# A nanobody and its variants against a RelE/ParE family toxin

The starting design was a 126-residue nanobody, modelled against the helices and an adjoining strand of a bacterial RelE/ParE family toxin from a type II toxin-antitoxin system. All the structures and binding effects we will consider were computed, not measured.

The target: MSLRLRITRRAAAQIETAAAWWMQHRPLAPHAFTDDLEAAFDLLLRQPGAGTPIANVPLVGVRRLNLGRIRYYLYYRAQQKELVVLALWHTSRRGLPPL

The starting binder: EVQLLESGGGEVQPGGSLRLSCAASGFIILIWYMSWYRQAPGKQREWVSTIIQTPSTYYAESVKGRFTISRDNAKNTLYLQMSSLRAEDTAVYYCAAIRFPELEPDIEDEIEYDYWGQGTLVTVKP

Predicted structure:
Amino acid sequence: MSLRLRITRRAAAQIETAAAWWMQHRPLAPHAFTDDLEAAFDLLLRQPGAGTPIANVPLVGVRRLNLGRIRYYLYYRAQQKELVVLALWHTSRRGLPPL
Amino acid sequence: EVQLLESGGGEVQPGGSLRLSCAASGFIILIWYMSWYRQAPGKQREWVSTIIQTPSTYYAESVKGRFTISRDNAKNTLYLQMSSLRAEDTAVYYCAAIRFPELEPDIEDEIEYDYWGQGTLVTVKP
Repeated sequence: MSLRLRITRRAAAQIETAAAWWMQHRPLAPHAFTDDLEAAFDLLLRQPGAGTPIANVPLVGVRRLNLGRIRYYLYYRAQQKELVVLALWHTSRRGLPPL
Repeated sequence: EVQLLESGGGEVQPGGSLRLSCAASGFIILIWYMSWYRQAPGKQREWVSTIIQTPSTYYAESVKGRFTISRDNAKNTLYLQMSSLRAEDTAVYYCAAIRFPELEPDIEDEIEYDYWGQGTLVTVKP
């Protein structure tokens, strides 16, 4: 019954870029990025409906979760037996990430 | 510049325990498949254990129940807790990482891992 976590190539690159930025610019909170991202994965694998549905995108079932402390949206979809992470996008950016 | 640095190897008596560490730099281990492999003298490198992005863990039958793979994502470090060690566990232990598995976690298919460590020697006295 558990979902398998899959991370697209694009999402993984965005995550690595964000992690590197966090290390450089937020040294007083060195664990916050990875802690919050890990907690998000744990939550979504158990409750894939926790995020907000995103309309007006070509993919069906896209949702996003607000990672407020680190100021990112995590975009994802749940399909059958997979939770697919589609993007990590800073909350200050306008518009949607490429999906 | 990705690096994987293993440590914690050494000599131990049969039945003893060791904890191996693999410190990663240049990427965050949270979103990678991380594995331990080992190579005994005169033998081919063999798979030991894998941990994936969900906390699912997988073990070779020969180590199941005796070894525990884990990670500390905040420290970006992979671990292998080894207990009930036997002479046949003597080997150089390597950690390895693959970033984007296109398939299910693959303990049975040949996968070329993206990065490998230099290894740490574990010797279990006869």

Numbering runs sequentially along each chain, not by an antibody scheme. The binder's CDR1 lay across the helices. Its Leu30 rested against target Leu37, Glu38 and Phe41, and its Ile31 nestled among target Ile7, Ala12, Ile15, Glu16 and Phe41. Its Ile28 touched target Ala19, while the Ile28 backbone and binder Trp32 hydrogen-bonded to target Glu16.

In CDR2, Gln53 and Thr54 met target Leu5 on the strand, with Thr54 also reaching target Leu45. Framework Asn73 hydrogen-bonded to target Glu38, and framework Ala74 leaned on target His31. From CDR3, Glu104 formed a salt bridge with target Arg4.

We will compare each mutant with the template, meaning the best design up to that point. Every substitution was in the binder.

## CDR1 and its neighbouring loops

The binder bearing Ile28→Met and Leu30→Trp was predicted to stick far worse than the template. It could not be placed reliably on the target, so there were no new contacts to read. Tryptophan may have been too bulky for leucine's place beside target Leu37 and Phe41, although the methionine could have contributed.

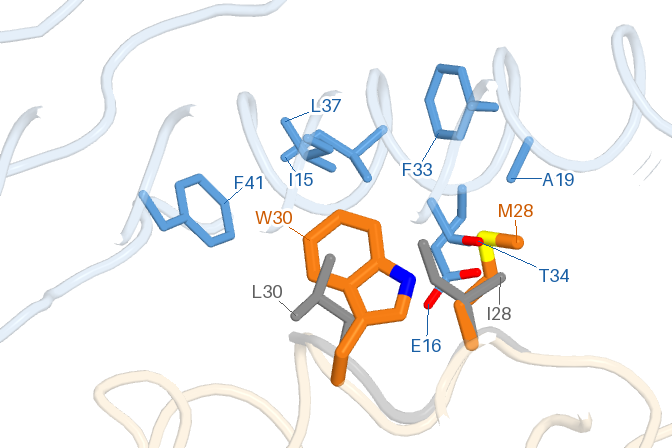
Ile28→Met and Leu30→Trp are laid onto the template's pose near target Ala19, Leu37 and Phe41, with old side chains gray, new ones orange and target residues blue. These views use one predicted model apiece and draw its polar contacts as dashes; the text counts only contacts that most of the models share.

Once Ile28→Thr and Thr54→Asp were introduced, the modelled interaction persisted about unaltered, and the template stayed. Thr28 kept the backbone hydrogen bond to target Glu16 and the contact with Ala19. Asp54 gave up target Leu45 but remained against Leu5 and hydrogen-bonded to its backbone. Either both changes mattered little, or they offset each other.

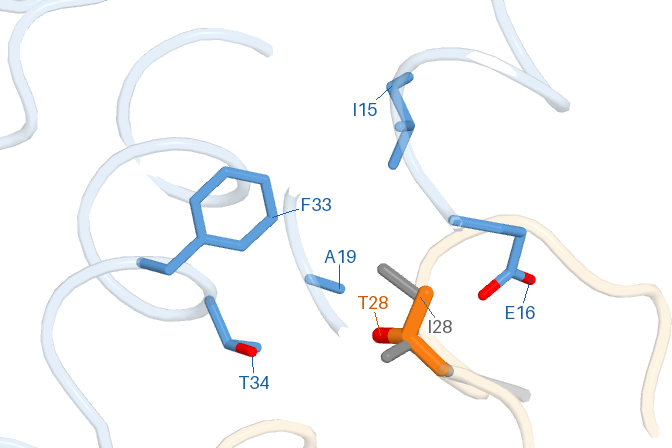
Ile28→Thr is shown with target Ile15, Glu16 and Ala19.

Due to Ile31→Lys and Thr54→Trp, the predicted interaction was severely undermined. No dependable arrangement of the complex emerged. Lysine would bring a charge among target Ile7, Ile15 and Phe41, and tryptophan might crowd target Leu5 and Leu45. Either could explain the loss.

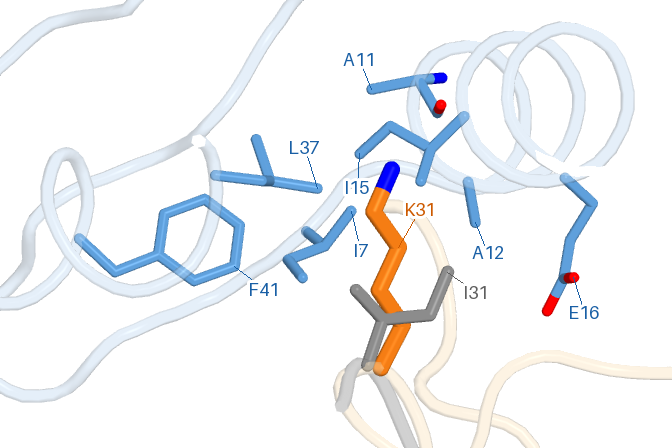
Ile31→Lys is laid onto the template's pose among target Ile7, Ala12, Ile15 and Phe41.

Computed binding after Tyr33→Trp and Arg99→Glu was weaker. Tyr33 had only grazed target Arg4, and tryptophan found no lasting partner. Arg99 had brushed target Arg9, whereas Glu99 sat near target Glu16, where like charges presumably repelled. Elsewhere, binder Leu30 traded target Phe41 for Thr34, and binder Arg71 replaced Asn73 as the polar partner of target Glu38, so the cause need not have been local.

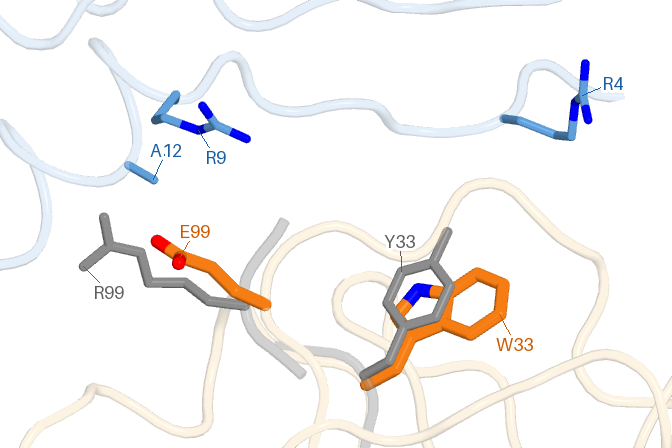
Tyr33→Trp and Arg99→Glu are shown with target Arg4, Arg9 and Ala12.

The Ile28→Thr substitution, by itself, reduced predicted affinity. The backbone hydrogen bond to target Glu16 survived, but the contact with Ala19 disappeared. A shorter, more polar side chain probably covered that spot less reliably. This also hinted that Asp54 had offset a cost in the earlier pair.

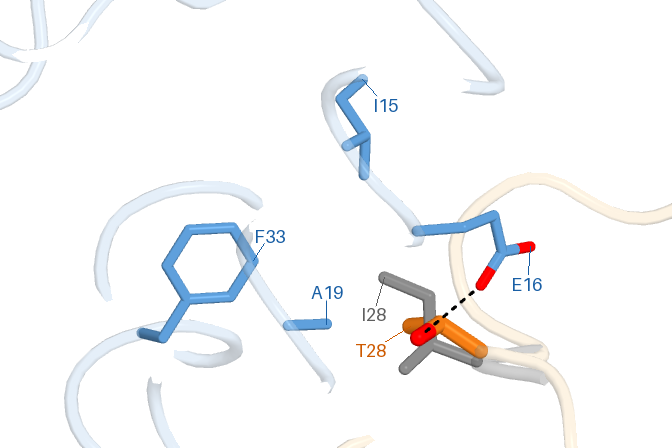
Ile28→Thr appears beside target Glu16, Ala19 and Phe33.

## The charged surface around target Arg4 and Glu16

With Leu103→Glu applied, binding was predicted to be enhanced, and this mutant became the template. In CDR3, Leu103 had scarcely reached target Arg4. The glutamate lay near target Glu82, a like charge, while binder Trp32 gained contact with target Glu16. These contacts did not readily explain the gain, though glutamate may suit a little-buried position better than leucine.

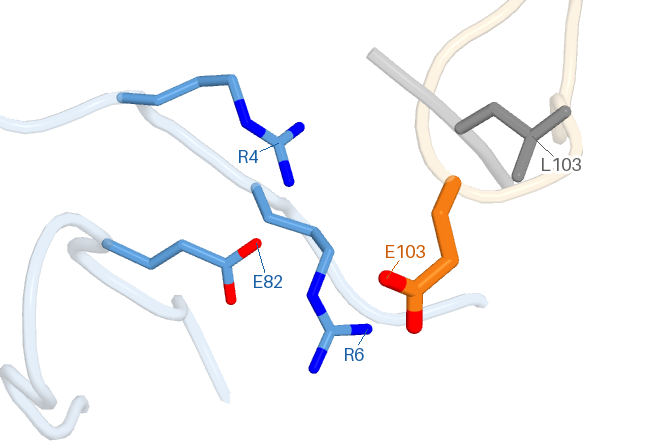
Leu103→Glu is shown with target Arg4, Arg6 and Glu82.

The binder bearing Trp32→Asn was computed to stick better than the template, and the substitution was carried forward. Tryptophan had lain against target Ala12 and Glu16 and hydrogen-bonded to the latter, which asparagine only skimmed. Meanwhile, the salt bridge from binder Glu104 to target Arg4, seen in the starting design, reappeared. Perhaps removing the large ring let CDR3 settle more comfortably.

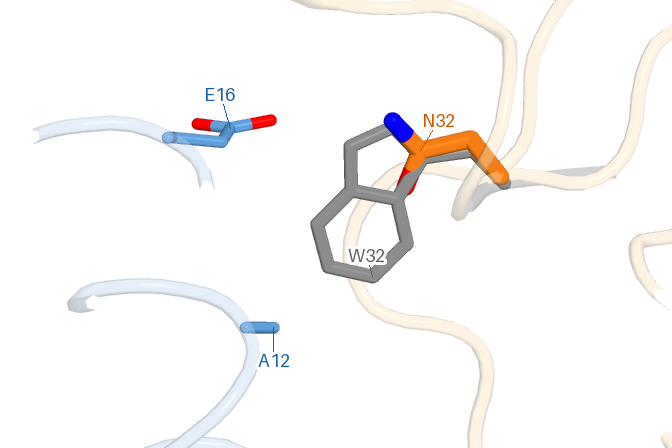
Trp32→Asn is shown beside target Ala12 and Glu16.

Once Ile28→Thr and Phe100→Ala were introduced, the predicted interaction stayed much the same, and neither was kept. In this template, Ile28 simply touched target Ala19; threonine instead hydrogen-bonded to target Glu16 through backbone and side chain. Phe100 had covered target Ala12 and Glu16, whereas alanine hardly reached Ile7 and Ala12. A salt bridge that binder Arg99 had by then formed with target Glu16 was also lost. The new hydrogen bonds may have balanced these losses.

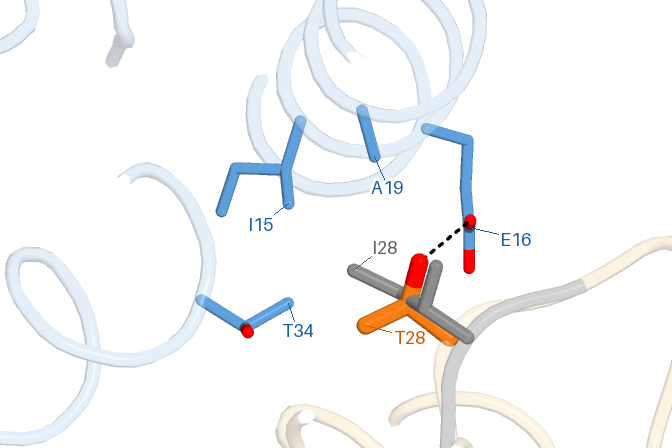
Ile28→Thr is drawn with target Glu16, Ala19 and Thr34.

## The hydrophobic surface from target Leu37 to Leu5

Due to Leu30→Phe and Arg99→Asn, the modelled interaction was badly undermined. Phenylalanine kept target Leu37 and Glu38 but met Ile15 and Thr34 in place of Phe41. Binder Ile31 lost target Phe41 too, and Asn99 offered nothing to replace the salt bridge with target Glu16. New contacts, including a bridge from binder Arg71 to target Glu38, apparently could not compensate. Either substitution could have carried the cost.

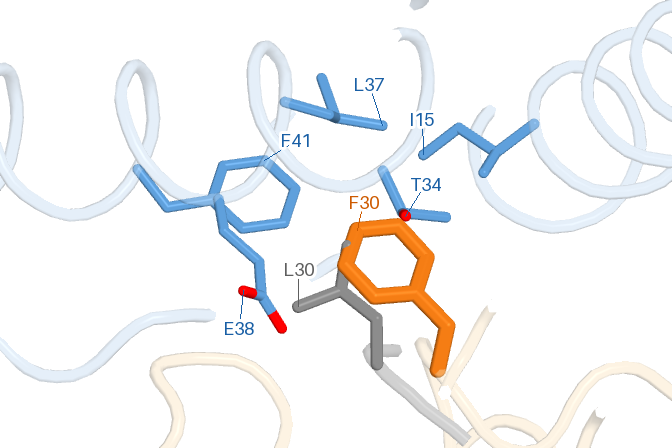
Leu30→Phe is shown among target Ile15, Thr34, Leu37, Glu38 and Phe41.

Predicted binding after Leu30→His was far weaker. Histidine stayed against target Leu37 and Glu38, but both it and binder Ile31 lost target Phe41, even as binder Ile28 and Asn73 picked up contacts. Here position 30 had changed alone. We can infer that a flat, polar ring fitted less well than leucine's branched hydrocarbon and unsettled its neighbour.

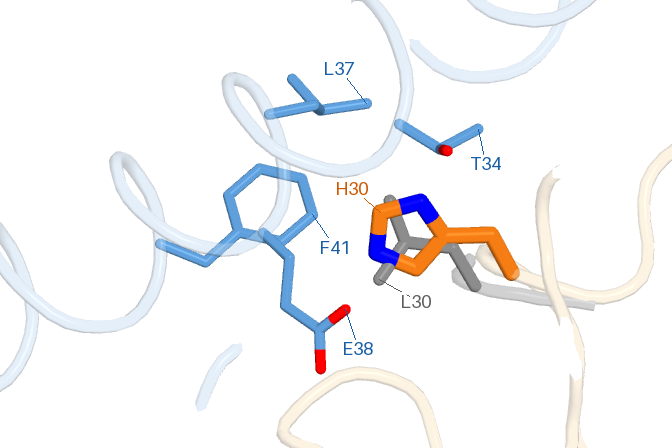
Leu30→His is shown with target Thr34, Leu37, Glu38 and Phe41.

The Thr54→Asp and Pro55→Gly substitutions together enhanced predicted affinity, and both entered the template. Asp54 retained target Leu5 but lost Leu45, and binder Ile31 lost target Glu16. Neither proline nor glycine at position 55 had a consistent partner, so the contacts left the gain unexplained. Glycine may have let CDR2 relax, but the credit belonged to the pair.

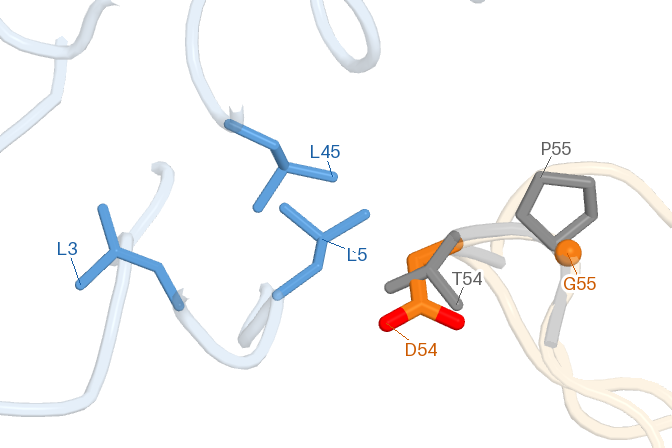
Thr54→Asp and Pro55→Gly are shown near target Leu3, Leu5 and Leu45.

With Leu30→Arg applied, binding was expected to be greatly reduced. Where leucine had sat against target Leu37, Glu38 and Phe41, the mutant gave no trustworthy placement. You might imagine arginine pairing with that glutamate, but the cost of putting a long, charged side chain on a hydrophobic surface probably dominated.

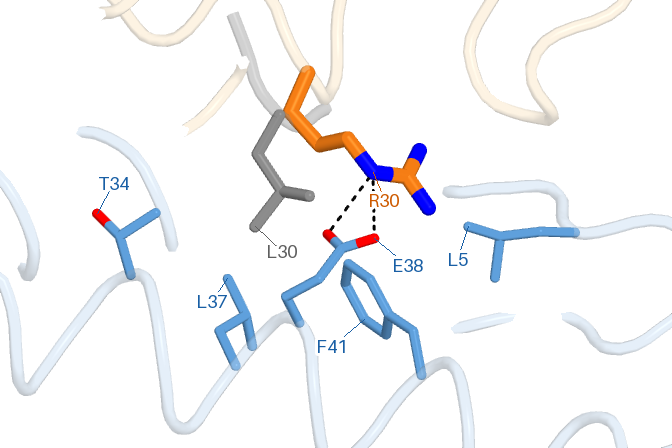
Leu30→Arg is shown with target Leu37, Glu38 and Phe41.

## CDR3 and CDR1 along the target helices

The binder bearing Leu30→Lys and Phe100→Tyr was predicted to hold the target far less well than the template. Its position became uncertain. Tyrosine added only a hydroxyl to the ring that had covered target Ala12 and Glu16, while lysine brought a charge to the site by target Leu37 and Phe41. Chemistry made lysine the likelier cause, though this pair could not establish it.

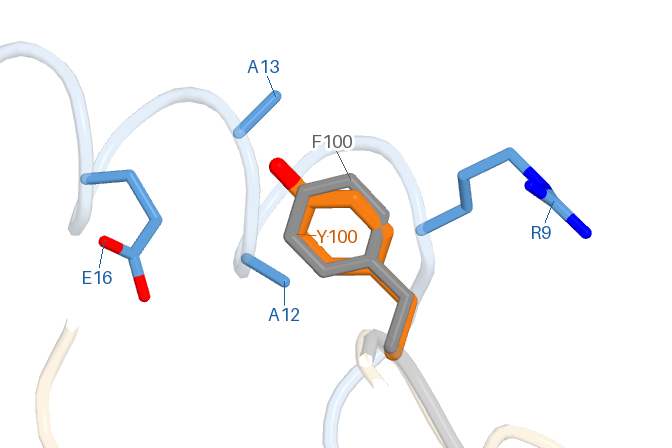
Phe100→Tyr is shown with target Arg9, Ala12, Ala13 and Glu16.

Once Phe100→Leu and Glu102→Ile were introduced, the computed interaction weakened sharply. Glu102 had rested on target Thr8 and Arg9 and formed a salt bridge with the arginine; isoleucine merely brushed target Arg6. Leu100 kept only a faint contact with target Ala12, and binder Arg99 lost its bridge to target Glu16. Alanine at position 100 had been tolerated alongside Thr28, so I suspect the lost charge at 102, although no mutant isolated it.

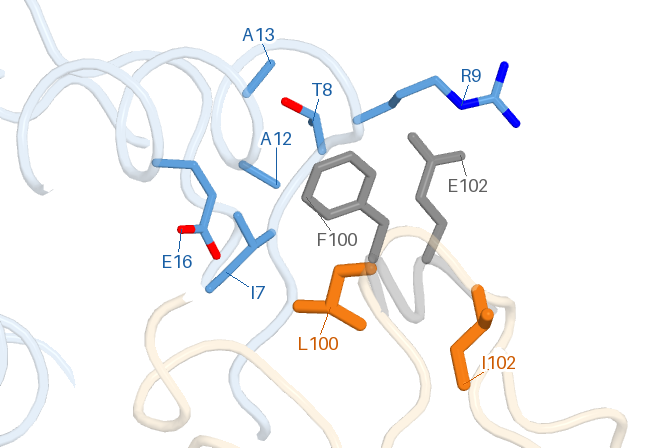
Phe100→Leu and Glu102→Ile are shown with target Thr8, Arg9, Ala12 and Glu16.

Due to Leu30→Trp and Arg99→Lys, the predicted interaction was heavily undermined. No well-defined complex resulted. Lysine preserved the positive charge that had faced target Glu16, whereas tryptophan greatly enlarged the side chain by target Leu37 and Phe41. Both mutants carrying Trp30 had fared alike, suggesting crowding, though each had another change.

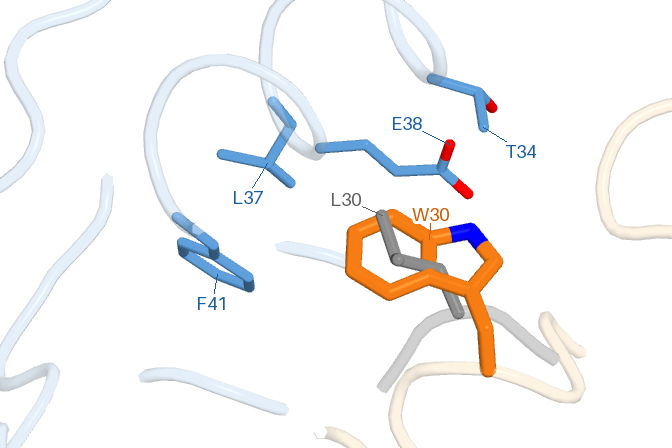
Leu30→Trp is shown among target Thr34, Leu37, Glu38 and Phe41.

Modelled binding after Leu30→Lys alone was far weaker. Again the binder found no convincing seat, so lysine was sufficient for such a loss without Tyr100. Its flexible chain and charged tip apparently could not stand in for leucine against target Leu37 and Phe41, even with Glu38 nearby.

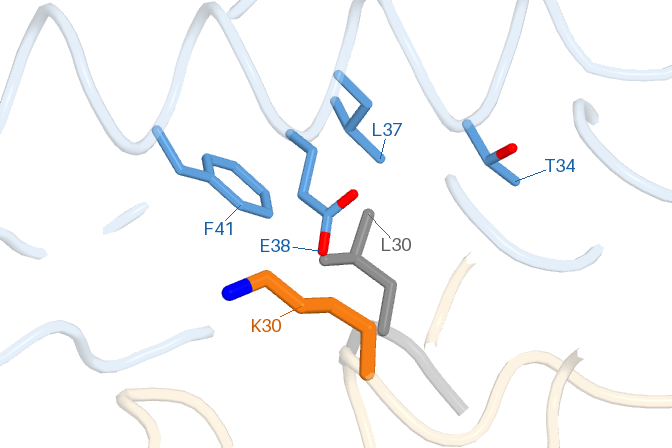
Leu30→Lys is shown beside target Leu37, Glu38 and Phe41.

## The target strand and the adjoining helical face

The Glu104→Asp substitution was roughly neutral for predicted affinity, and the template kept glutamate. The shorter aspartate no longer lay along target Arg4 but preserved the salt bridge, and binder Ile31 regained target Glu16. Charge seemed to matter more here than length.

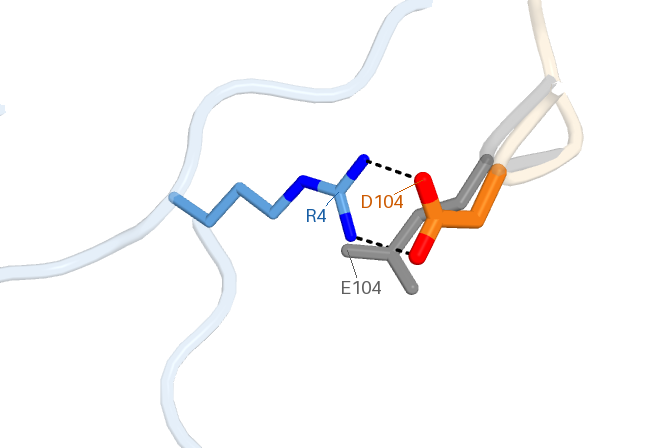
Glu104→Asp is shown with target Arg4.

With Asp54→Val applied, binding was predicted to be reduced. Valine kept target Leu5 and added Leu45, so the contacts alone would have misled us. Aspartate may suit this loop's shape or exposure to water better than a branched hydrophobic residue. With Gly55 held constant, the side chain at position 54 mattered in itself.

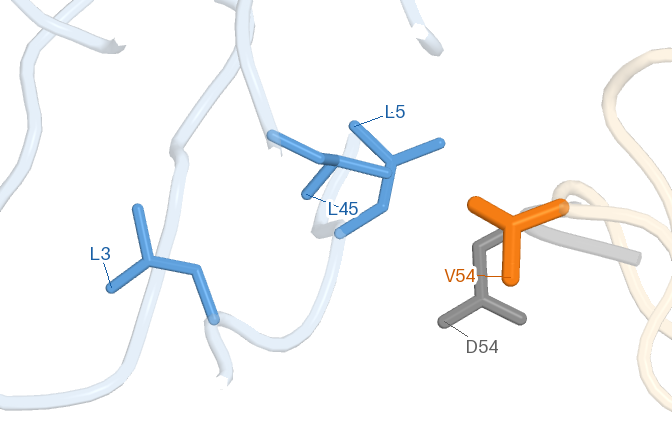
Asp54→Val is shown near target Leu3, Leu5 and Leu45.

The binder bearing Phe27→Arg and Leu30→Asn was computed to stick far worse than the template. It could not be positioned with any certainty. Phe27 had made only glancing contact with target Glu16, though it may have supported CDR1's shape. Asparagine at position 30 would offer a polar amide to target Leu37 and Phe41. That fitted the other losses there, without clearing Arg27.

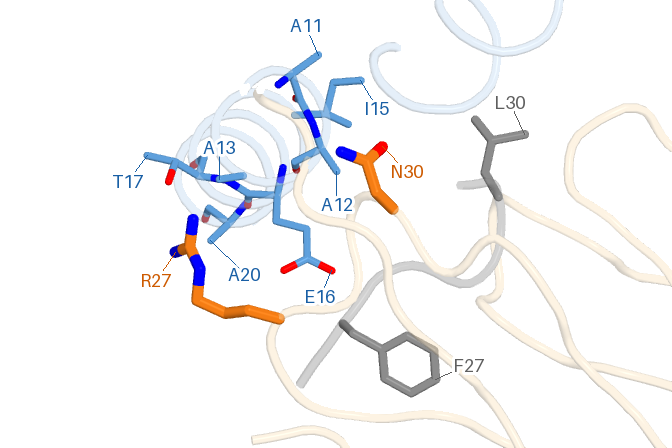
Phe27→Arg and Leu30→Asn are laid onto the template's pose, with target Ala12, Ile15, Glu16 and Ala20 drawn.

## The interface as a whole

The best design overall carried Trp32→Asn, Thr54→Asp, Pro55→Gly and Leu103→Glu. It was predicted to bind far better than the starting design, and its interface was modelled with confidence.

Its sequence: EVQLLESGGGEVQPGGSLRLSCAASGFIILINYMSWYRQAPGKQREWVSTIIQDGSTYYAESVKGRFTISRDNAKNTLYLQMSSLRAEDTAVYYCAAIRFPEEEPDIEDEIEYDYWGQGTLVTVKP

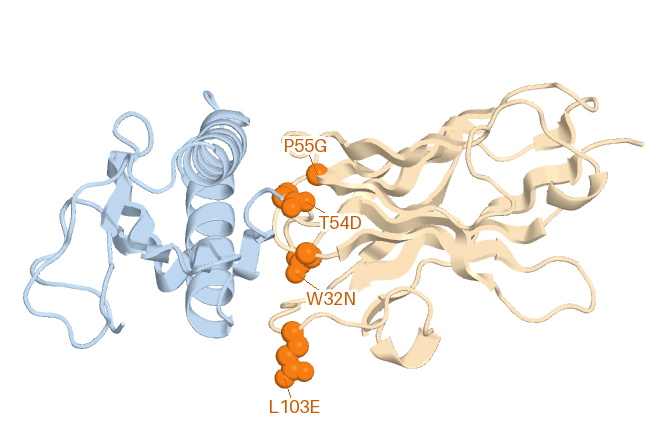
The whole complex is shown with the target pale blue, the binder pale orange and the side chains that differ from the start as orange spheres.

So what did this target want from a binder? Above all, the predictions favored branched hydrophobic side chains in CDR1: Leu30 against target Leu37 and Phe41, and Ile31 among target Ile7, Ala12, Ile15 and Phe41. Every mutant with an aromatic, polar or positively charged replacement for Leu30 fared far worse. The case for Ile31 rested on its contacts and a paired substitution. At binder position 28, beside target Ala19, isoleucine beat threonine when compared alone.

Around that centre, the predictions favored complementary charges from CDR3: Glu102 facing target Arg9, either acidic residue at 104 facing target Arg4, and Arg99 facing target Glu16. The evidence for positions 99 and 102 came from paired changes, and both the Arg99 bridge and the Phe100 ring could be spared in a mutant carrying Thr28.

At the margins, they favored asparagine over tryptophan at binder position 32, aspartate with glycine at 54 and 55, and glutamate over leucine at 103. On these predictions, a designer should avoid charge or extra bulk in the hydrophobic centre, be wary of removing the acid facing target Arg9, and not assume that more contact at the edge means tighter binding.